The target was a PIN domain-containing protein from Alphaproteobacteria, possibly one domain of a longer chain. The site was a mostly helical surface, and the starting design was an 83-residue minibinder.

Target sequence: MAAFVDTNVLLYLISADTRKAAIAEEVLRTGGHVSVQNLAEMTAVCRRKAKMDWEEIEAVRSLVRQQCKVHPLTVSVHNRAFAIAAQTGYSIYDAQILAAAAKAGCGVVLSEDMHDGHDLSALGLPVVIRNPFVGGSQ

Starting binder sequence: DDSSDSAADFFERLAESAGSSNREAFALVVSFFELVQKKKRPARADKKNPDPYTKKAKRIFRIFKRIIRILGIDVDVDEFFRQ

Backbone model:
């Protein structure tokens, strides 16, 4: 099952939280899809908050690039994201991930920060948001 | 050079575990292993701080173990880095 993976899930790969890291490991082991935006956001957080040097970030970035298909952030993705943000109230950045997932043909976006269980098919976007860190059906 | 011999042994075990079909994964692991070695605390003789790894090195080590698991490489990384 192909899933589009949001930045907040990837960041658990560098986290001390062993439970959530193990879940993120399984997501990466299975493989998935990310946007260049996710890589950029991950890099920024690793630099700014985790104080990682470039060599450390390159290792994690290379792993993500090897395990996932990396999708470009295009004008068409952004235009669709703008409409999604206007209709839902998600940030333009979150909406860009949702639009990119739809374009990649991913029916699921894995994210801790977006509305878990939100099915956007009513908006013409065949994507469901799932938080992989909550227990049970999700 | 004992560290050179230990590194060669580690890479041999990695290569055996990774197999030939995982050349790209093996190269990534080798690069990251070398990074971990460069970040080790040099002060093994520091009697006040017996832990050979800094906080930064421990994070890198944790990430390395996750990479090994994600790539499906069956190597005891903890045992190797205790040497």
């Amino acid at each position: 099952m192909a899933a589009f993976v949001d930045t907040n899930v990837l960041l658990y790969l560098i986290s001390a939280d062993t439970r959530k890291a193990a879940i993120a490991e399984e997501v990466l082991r299975t493989g998935g899809h990310v946007s260049v935006q996710n890589l950029a956001e991950m890099t920024a957080v690793c630099r700014r908050k985790a104080k990682m040097d470039w060599e450390e970030i390159e290792a994690v970035r290379s792993l993500v690039r090897q395990q996932c298909k990396v999708h470009p952030l295009t004008v068409s993705v952004h235009n669709r994201a703008f409409a999604i943000a206007a209709q839902t109230g998600y940030s333009i950045y979150d909406a860009q991930i949702l639009a990119a997932a739809a374009k990649a043909g991913c029916g699921v976006v894995l994210s801790e920060d977006m509305h878990d269980g939100h099915d956007l098919s009513a908006l013409g976007l065949p994507v469901v948001i799932r938080n992989p860190f909550v227990g049970g059906s999700q | 050079d004992d560290s050179s011999d230990s590194a060669a042994d580690f890479f041999e075990r990695l290569a055996e575990s990774a197999g030939s079909s995982n050349r790209e994964a093996f190269a990534l692991v080798v690069s990251f292993f070398e990074l971990v070695q460069k970040k080790k605390r040099p002060a093994r003789a520091d009697k006040k701080n017996p832990d050979p790894y800094t906080k930064k090195a421990k994070r890198i080590f944790r990430i390395f173990k996750r990479i090994i698991r994600i790539l499906g490489i069956d190597v005891d990384v903890d045992e190797f880095f205790r040497q």

On the target, one helix ran from acidic E55 and E56 through A59, V60, S62 and L63 to Q66 and Q67. It was preceded by A50 and the loop residues K51, M52 and D53, and flanked by L13, I14, A21, E25, L28 and R29. The binder met this surface with its second and third helices. All structures and binding effects were computed, and none was measured. Each mutant was built on, and compared with, the best design so far, called the incumbent. Substitutions always refer to the binder.

I67A with L71F, both in helix 3, merited attention because the pair improved predicted binding. A67 still rested on target L63, as the isoleucine had. L71 had touched only that leucine, whereas F71 extended to target Q66 and Q67, and binder K39 and R59 also gained packing. The ring may have covered more of the target helix while alanine made room, but the two effects were not separated. This mutant became the incumbent.

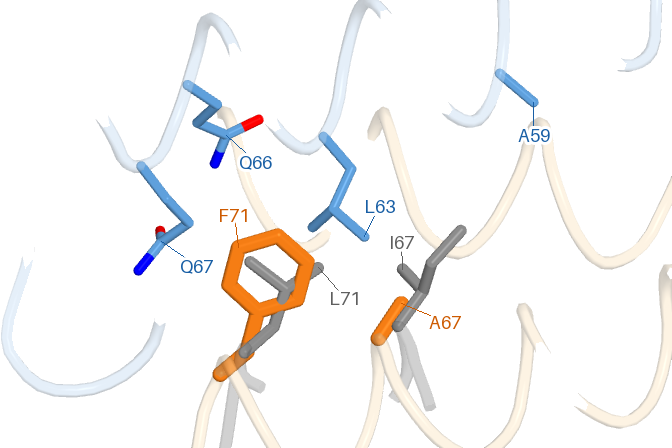
L71F and I67A near target A59, L63, Q66 and Q67, with old side chains in gray, new ones in orange and target residues in blue. Only one of the repeated predictions is pictured each time, with dashes for its possible hydrogen bonds; the description keeps to bonds found in a majority of the models.

If I60L was made, binding was expected to be comparable. Leucine packed against target E56 from helix 3 just as isoleucine had, and binder K56 picked up packing on the same glutamate. Moving the branch point of the side chain apparently mattered little, and the incumbent stood.

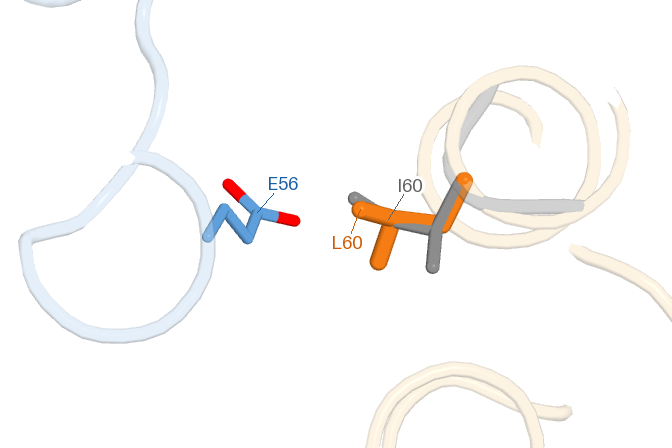
I60L beside target E56.

Under R59K, modelled affinity held about steady. Lysine preserved the hydrogen bond from helix 3 to the backbone of target A50 but gave up arginine's packing on A50 and M52, while binder K39 gained a salt bridge to target E56. Either long, positive donor seemed adequate beside this loop. R59 was retained.

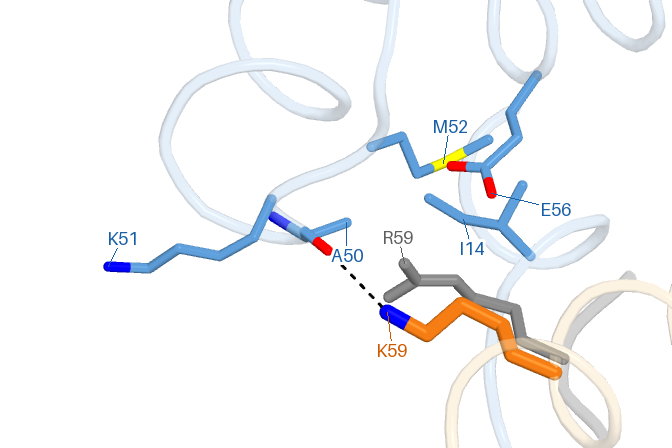
R59K among target I14, A50, K51, M52 and E56.

The effect of K39N, in helix 2, was predicted to be favorable. K39 had formed a salt bridge with target D53 and packed on E56, whereas N39 only grazed target E55. Meanwhile, binder K56 gained packing on target D53 and a salt bridge to E55, binder L28 reached target Q66, and binder R59, R62 and R66 lost some packing. Removing one lysine may have let the other settle into the acidic patch. The substitution was carried forward.

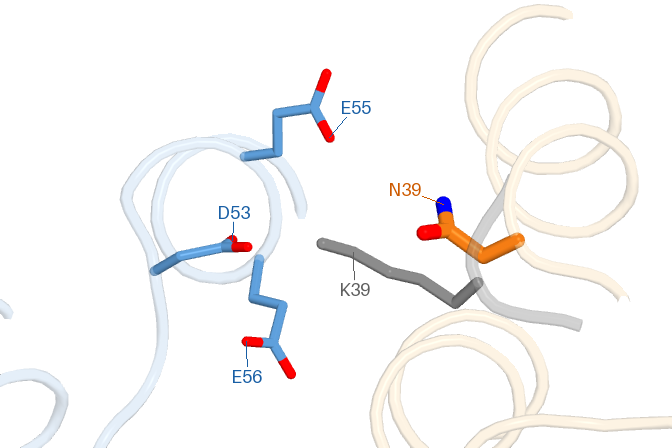
K39N facing target D53, E55 and E56.

Where I63M and R66Y were made in helix 3, predicted affinity fell sharply. M63 kept target I14 but exchanged A59 and V60 for M52. Y66 still lay on target L13 and E25 and bonded to the S15 backbone, yet lost arginine's salt bridge to E25 and hydrogen bond to the L13 backbone. Binder K56 also lost its salt bridge to target E55. Weaker charge pairing, a poorer nonpolar fit or both could have been responsible.

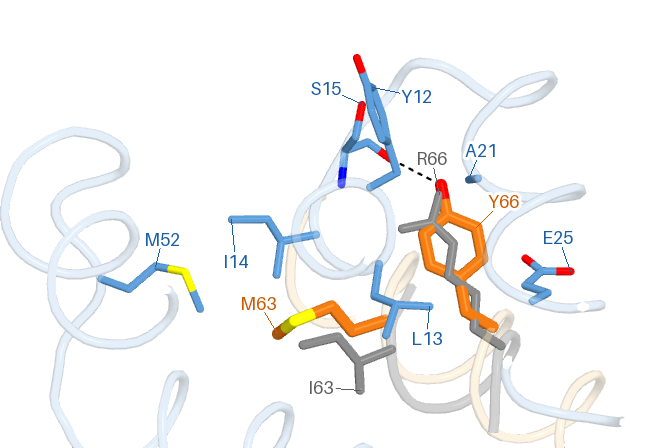
R66Y and I63M with target L13, I14, S15, A21, E25 and M52.

Of the incumbent and the L28E/I70F mutant, the better predicted binder was by far the incumbent. The mutant could not be placed reliably on the target. Binder L28 had packed on target S62 and Q66, and I70 had nestled among target E25, L28, L63 and Q67. Burying a carboxylate at the first position or forcing a ring into the second could each have disrupted docking.

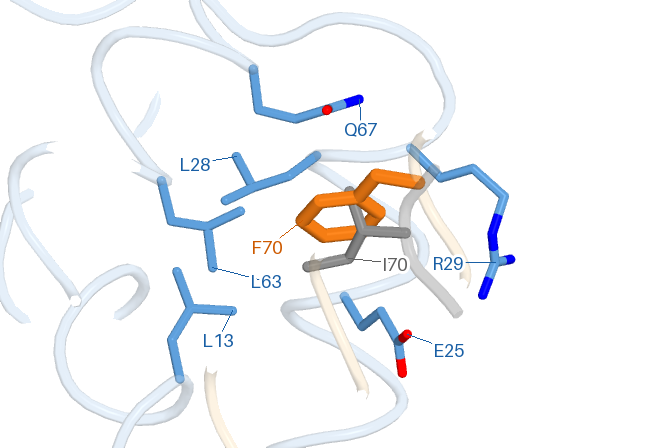
I70F near target E25, L28, R29, L63 and Q67.

A25L with F71Y merited attention because the pair severely impaired modelled binding. In helix 2, L25 packed on target Q66, which alanine had only brushed. Y71, however, kept no stable contact where phenylalanine had covered target L63, Q66 and Q67. The added hydroxyl may have been hard to bury there, or the larger L25 may have displaced the ring.

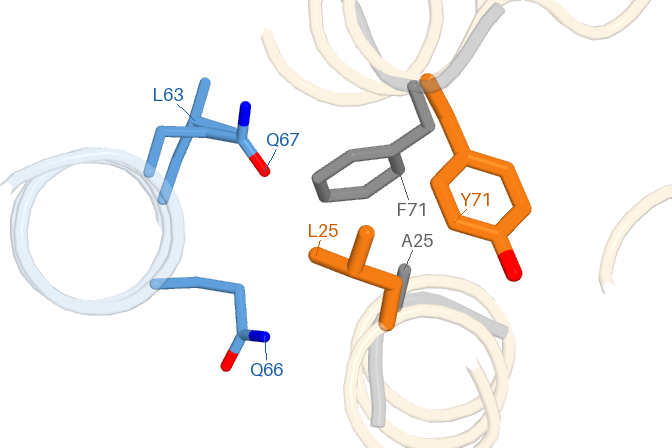
F71Y and A25L beside target L63, Q66 and Q67.

If A25Q and I70N were made, binding was expected to be much poorer. Both new amides hydrogen-bonded to target Q67, and N70 also bonded to the backbone of target E25 and R29. However, the packing of I70 on target L28 and L63 disappeared, as did that of binder A67 on L63. The new polar bonds seemingly could not repay the lost hydrophobic burial, although A25Q may have carried its own cost.

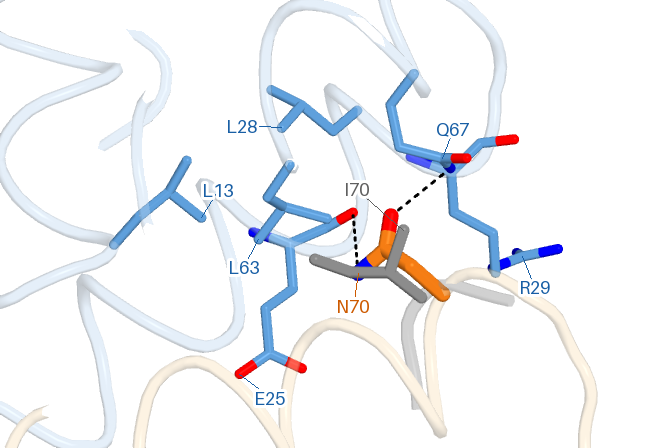
I70N near target E25, L28, R29, L63 and Q67.

Under K38Y, R59Q and F71M together, predicted affinity went down. Y38, in helix 2, left the interface and forfeited the lysine's salt bridge to target E55. Q59 lost the salt bridge to target E56 and only skimmed I14, A50 and M52. M71 held target L63 but not Q66 or Q67, and binder K56 switched its charge pairing from target D53 and E55 to E56. With every substituted position losing contact, the decline could not be assigned to one.

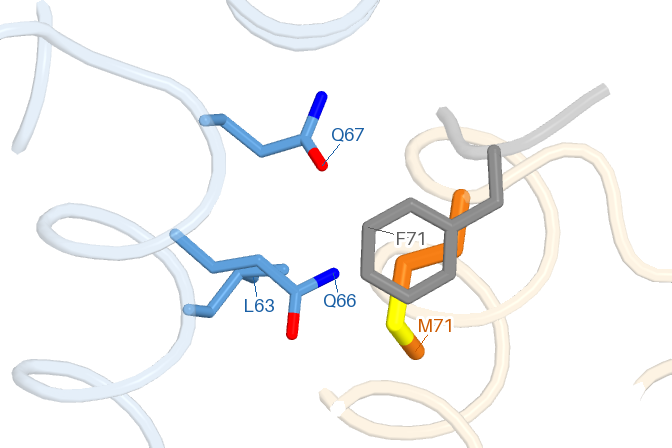
F71M against target L63, Q66 and Q67.

The combined effect of E24V, F32K and R62A was computed to be strongly unfavorable, and no dependable complex emerged. Binder E24 had been peripheral to target Q66, and binder R62 to target I14 and S15, whereas F32 had packed on target A59 from helix 2. Placing a charge on that nonpolar surface was the most plausible cause, though it was not tested alone.

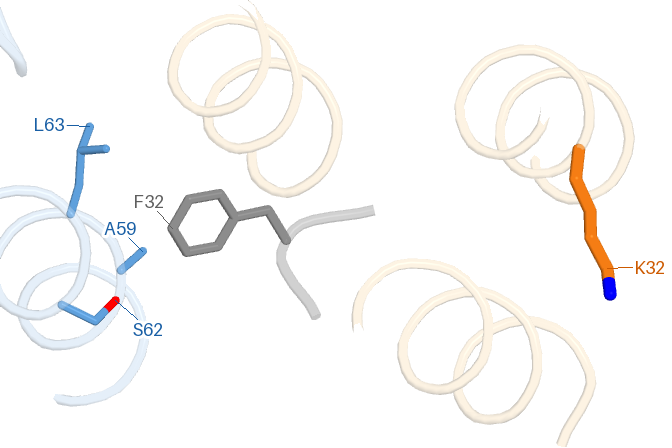
F32K, with the mutant laid onto the earlier design's pose, near target A59, S62 and L63.

Where A67T was made, modelled affinity slipped. Threonine still touched target L63, but binder F71 no longer did. Because the substitution came alone, it suggested that a branched, polar side chain here disturbed the seating of the ring one helical turn away. A67 was retained.

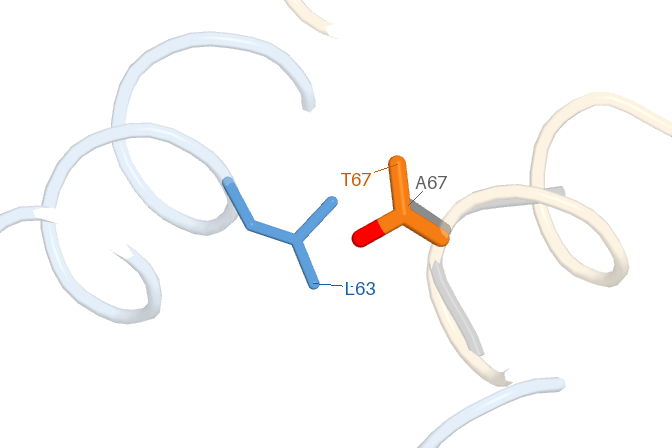
A67T beside target L63.

Between the incumbent and the E24R/L35M/N39D mutant, the predictions favored the incumbent. R24 remained marginal to target Q66, M35 packed on target E55 as leucine had, and D39 lost asparagine's slight contact with E55. These small changes did not explain the decline, although an added carboxylate near the acidic patch could have been repelled.

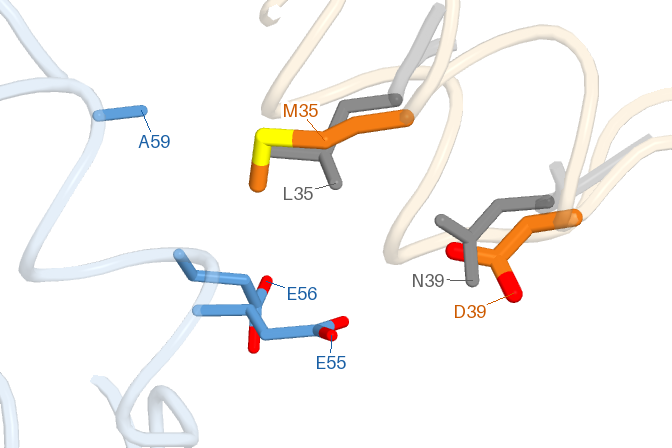
L35M and N39D near target E55, E56 and A59.

K38P with K56E merited attention because the pair greatly impaired predicted binding, leaving the binder's position unresolved. K38 had formed a salt bridge with target E55, and K56, in helix 3, with target D53 and E55. Glutamate would have set like charges against each other, and proline could also have distorted helix 2.

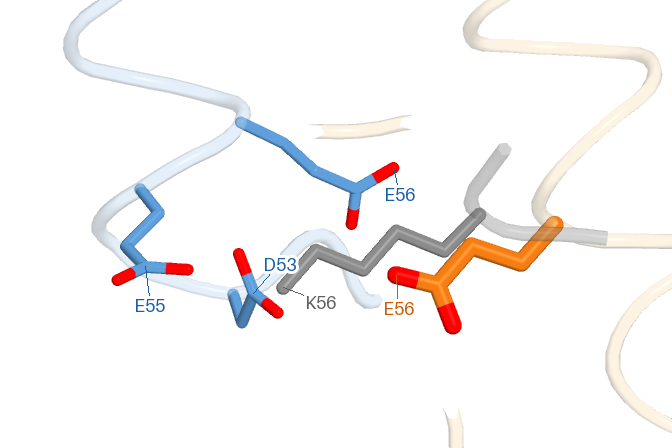
K56E facing target D53, E55 and E56.

If K56E was instead combined with R62K, binding was again expected to be far poorer, with no trustworthy docking. The second substitution was conservative and affected an arginine that scarcely reached target I14 and S15. Charge reversal opposite target D53, E55 and E56 was therefore the likelier cause, and could account for both mutants that carried it.

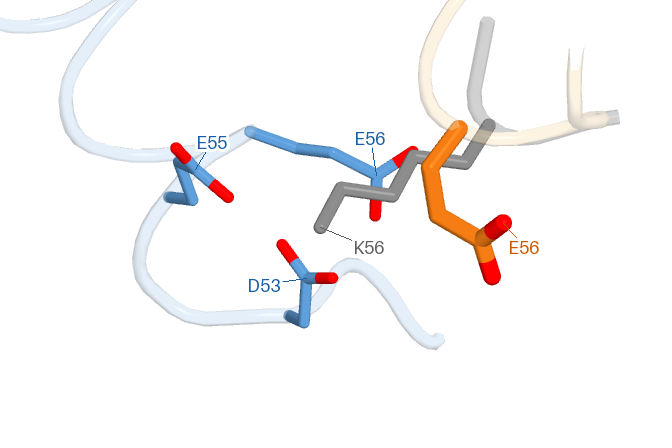
K56E with target D53, E55 and E56.

Under I60M and R62S, predicted affinity went up. M60 kept the packing on target E56 and extended to A59, which neither isoleucine nor leucine had done. The new serine made no lasting contact, giving up only a marginal one, and binder R59 gained packing on target E56. Methionine's flexible reach may have filled the interface better, but a benefit from removing the arginine could not be excluded. Both substitutions passed into the incumbent.

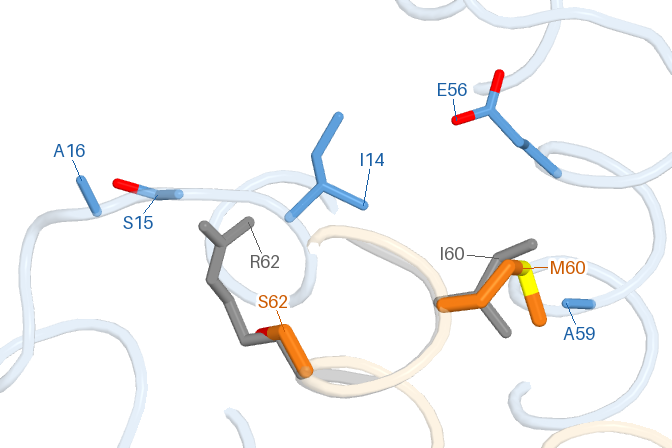
I60M and R62S near target I14, S15, A16, E56 and A59.

The modelled effect of K56M with R59L was highly unfavorable, and the complex could not be predicted with confidence. K56 had paired with target D53 and E55, while R59 had packed on target M52 and E56 and formed a salt bridge with the latter. The mutant removed both positive charges from this stretch of helix 3, and leucine could not replace arginine as a hydrogen-bond donor.

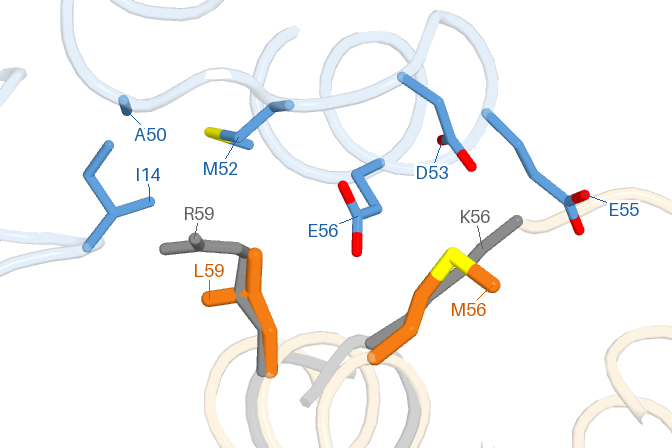
R59L and K56M among target I14, A50, M52, D53, E55 and E56.

Where K56A and R59Y were made, computed affinity dropped steeply, again without a credible binding mode. Alanine was too short to reproduce the lysine's packing on target D53 and E56, and tyrosine put a bulky, neutral ring where arginine had met target M52 and E56. Loss of both charges was common to this mutant and the previous one, but neither revealed which position mattered more.

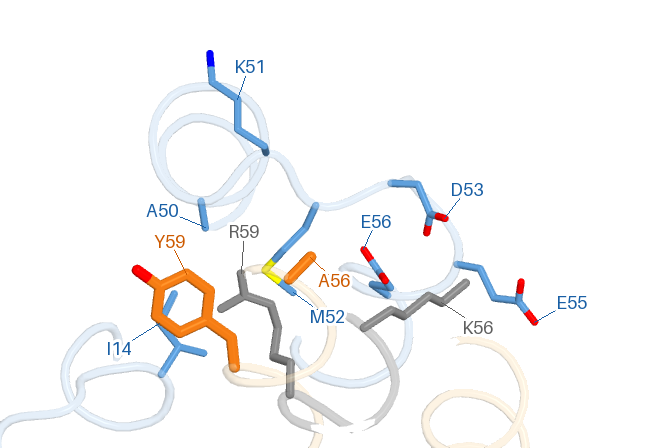
R59Y and K56A among target I14, A50, K51, M52, D53, E55 and E56.

Of the incumbent and the A7L/L28I/K56M mutant, the better predicted binder was the mutant. Position 7, in helix 1, stayed away from the target. I28 added target L63 to the existing contacts with S62 and Q66, and M56 traded the lysine's salt bridges for packing on target M52 while keeping E56. Binder F32 gained target V60 and binder L35 gained E55 and E56, although R59 lost its packing and salt bridge. Broader packing may have outweighed the lost charge pairs, but no substitution was isolated. The tolerance of M56 here pointed to R59L, or to losing both charges at once, as the problem in K56M/R59L. All three substitutions were kept.

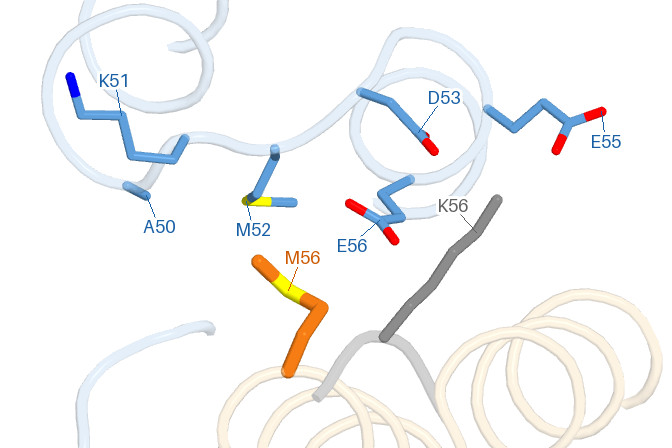
K56M beside target A50, K51, M52, D53, E55 and E56.

This last mutant was the best design overall and was predicted to bind far better than the start, with a confidently modelled interface. It carried A7L, L28I, K39N, K56M, I60M, R62S, I67A and L71F.

Final binder sequence: DDSSDSLADFFERLAESAGSSNREAFAIVVSFFELVQKNKRPARADKKNPDPYTKMAKRMFSIFKRAIRIFGIDVDVDEFFRQ

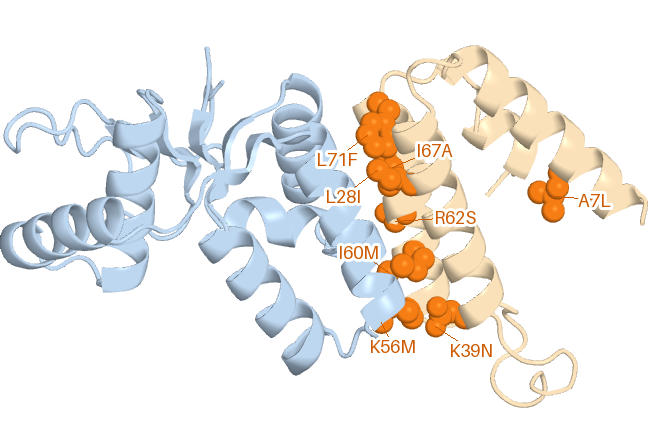
The final complex, with the target in pale blue, the binder in pale orange and side chains that differ from the start as orange spheres.

The predictions favored a binder that wrapped target L63 and its neighbors in nonpolar side chains. Binder I28 and F32 covered the stretch from target A59 to Q66, I70 sat between target L28 and L63, and F71 spanned target L63, Q66 and Q67. Alongside them, small A67 was preferred to threonine, and binder I63 rested on target I14. Mutants with a charge at binder position 28 or 32, asparagine or phenylalanine at 70, or tyrosine or methionine at 71 all fared worse, though always with other substitutions present.

At the acidic patch, the predictions favored packing combined with selectively placed positive charge. Binder L35, M56 and M60 lay against target E56, K38 paired with target D53 and E55, and neutral N39, which outperformed lysine, hydrogen-bonded to target E56. Position 59 suited arginine or lysine, with R59 finally bonding to the backbone of target I14 and A50. At the other edge, binder R66 and R69 lay against target E25, the latter forming a salt bridge. The changes to avoid, on these predictions, were an acid at binder position 56 or possibly 39, removal of the charges at both 56 and 59, and the exchange of hydrophobic burial near target L63 for hydrogen bonds.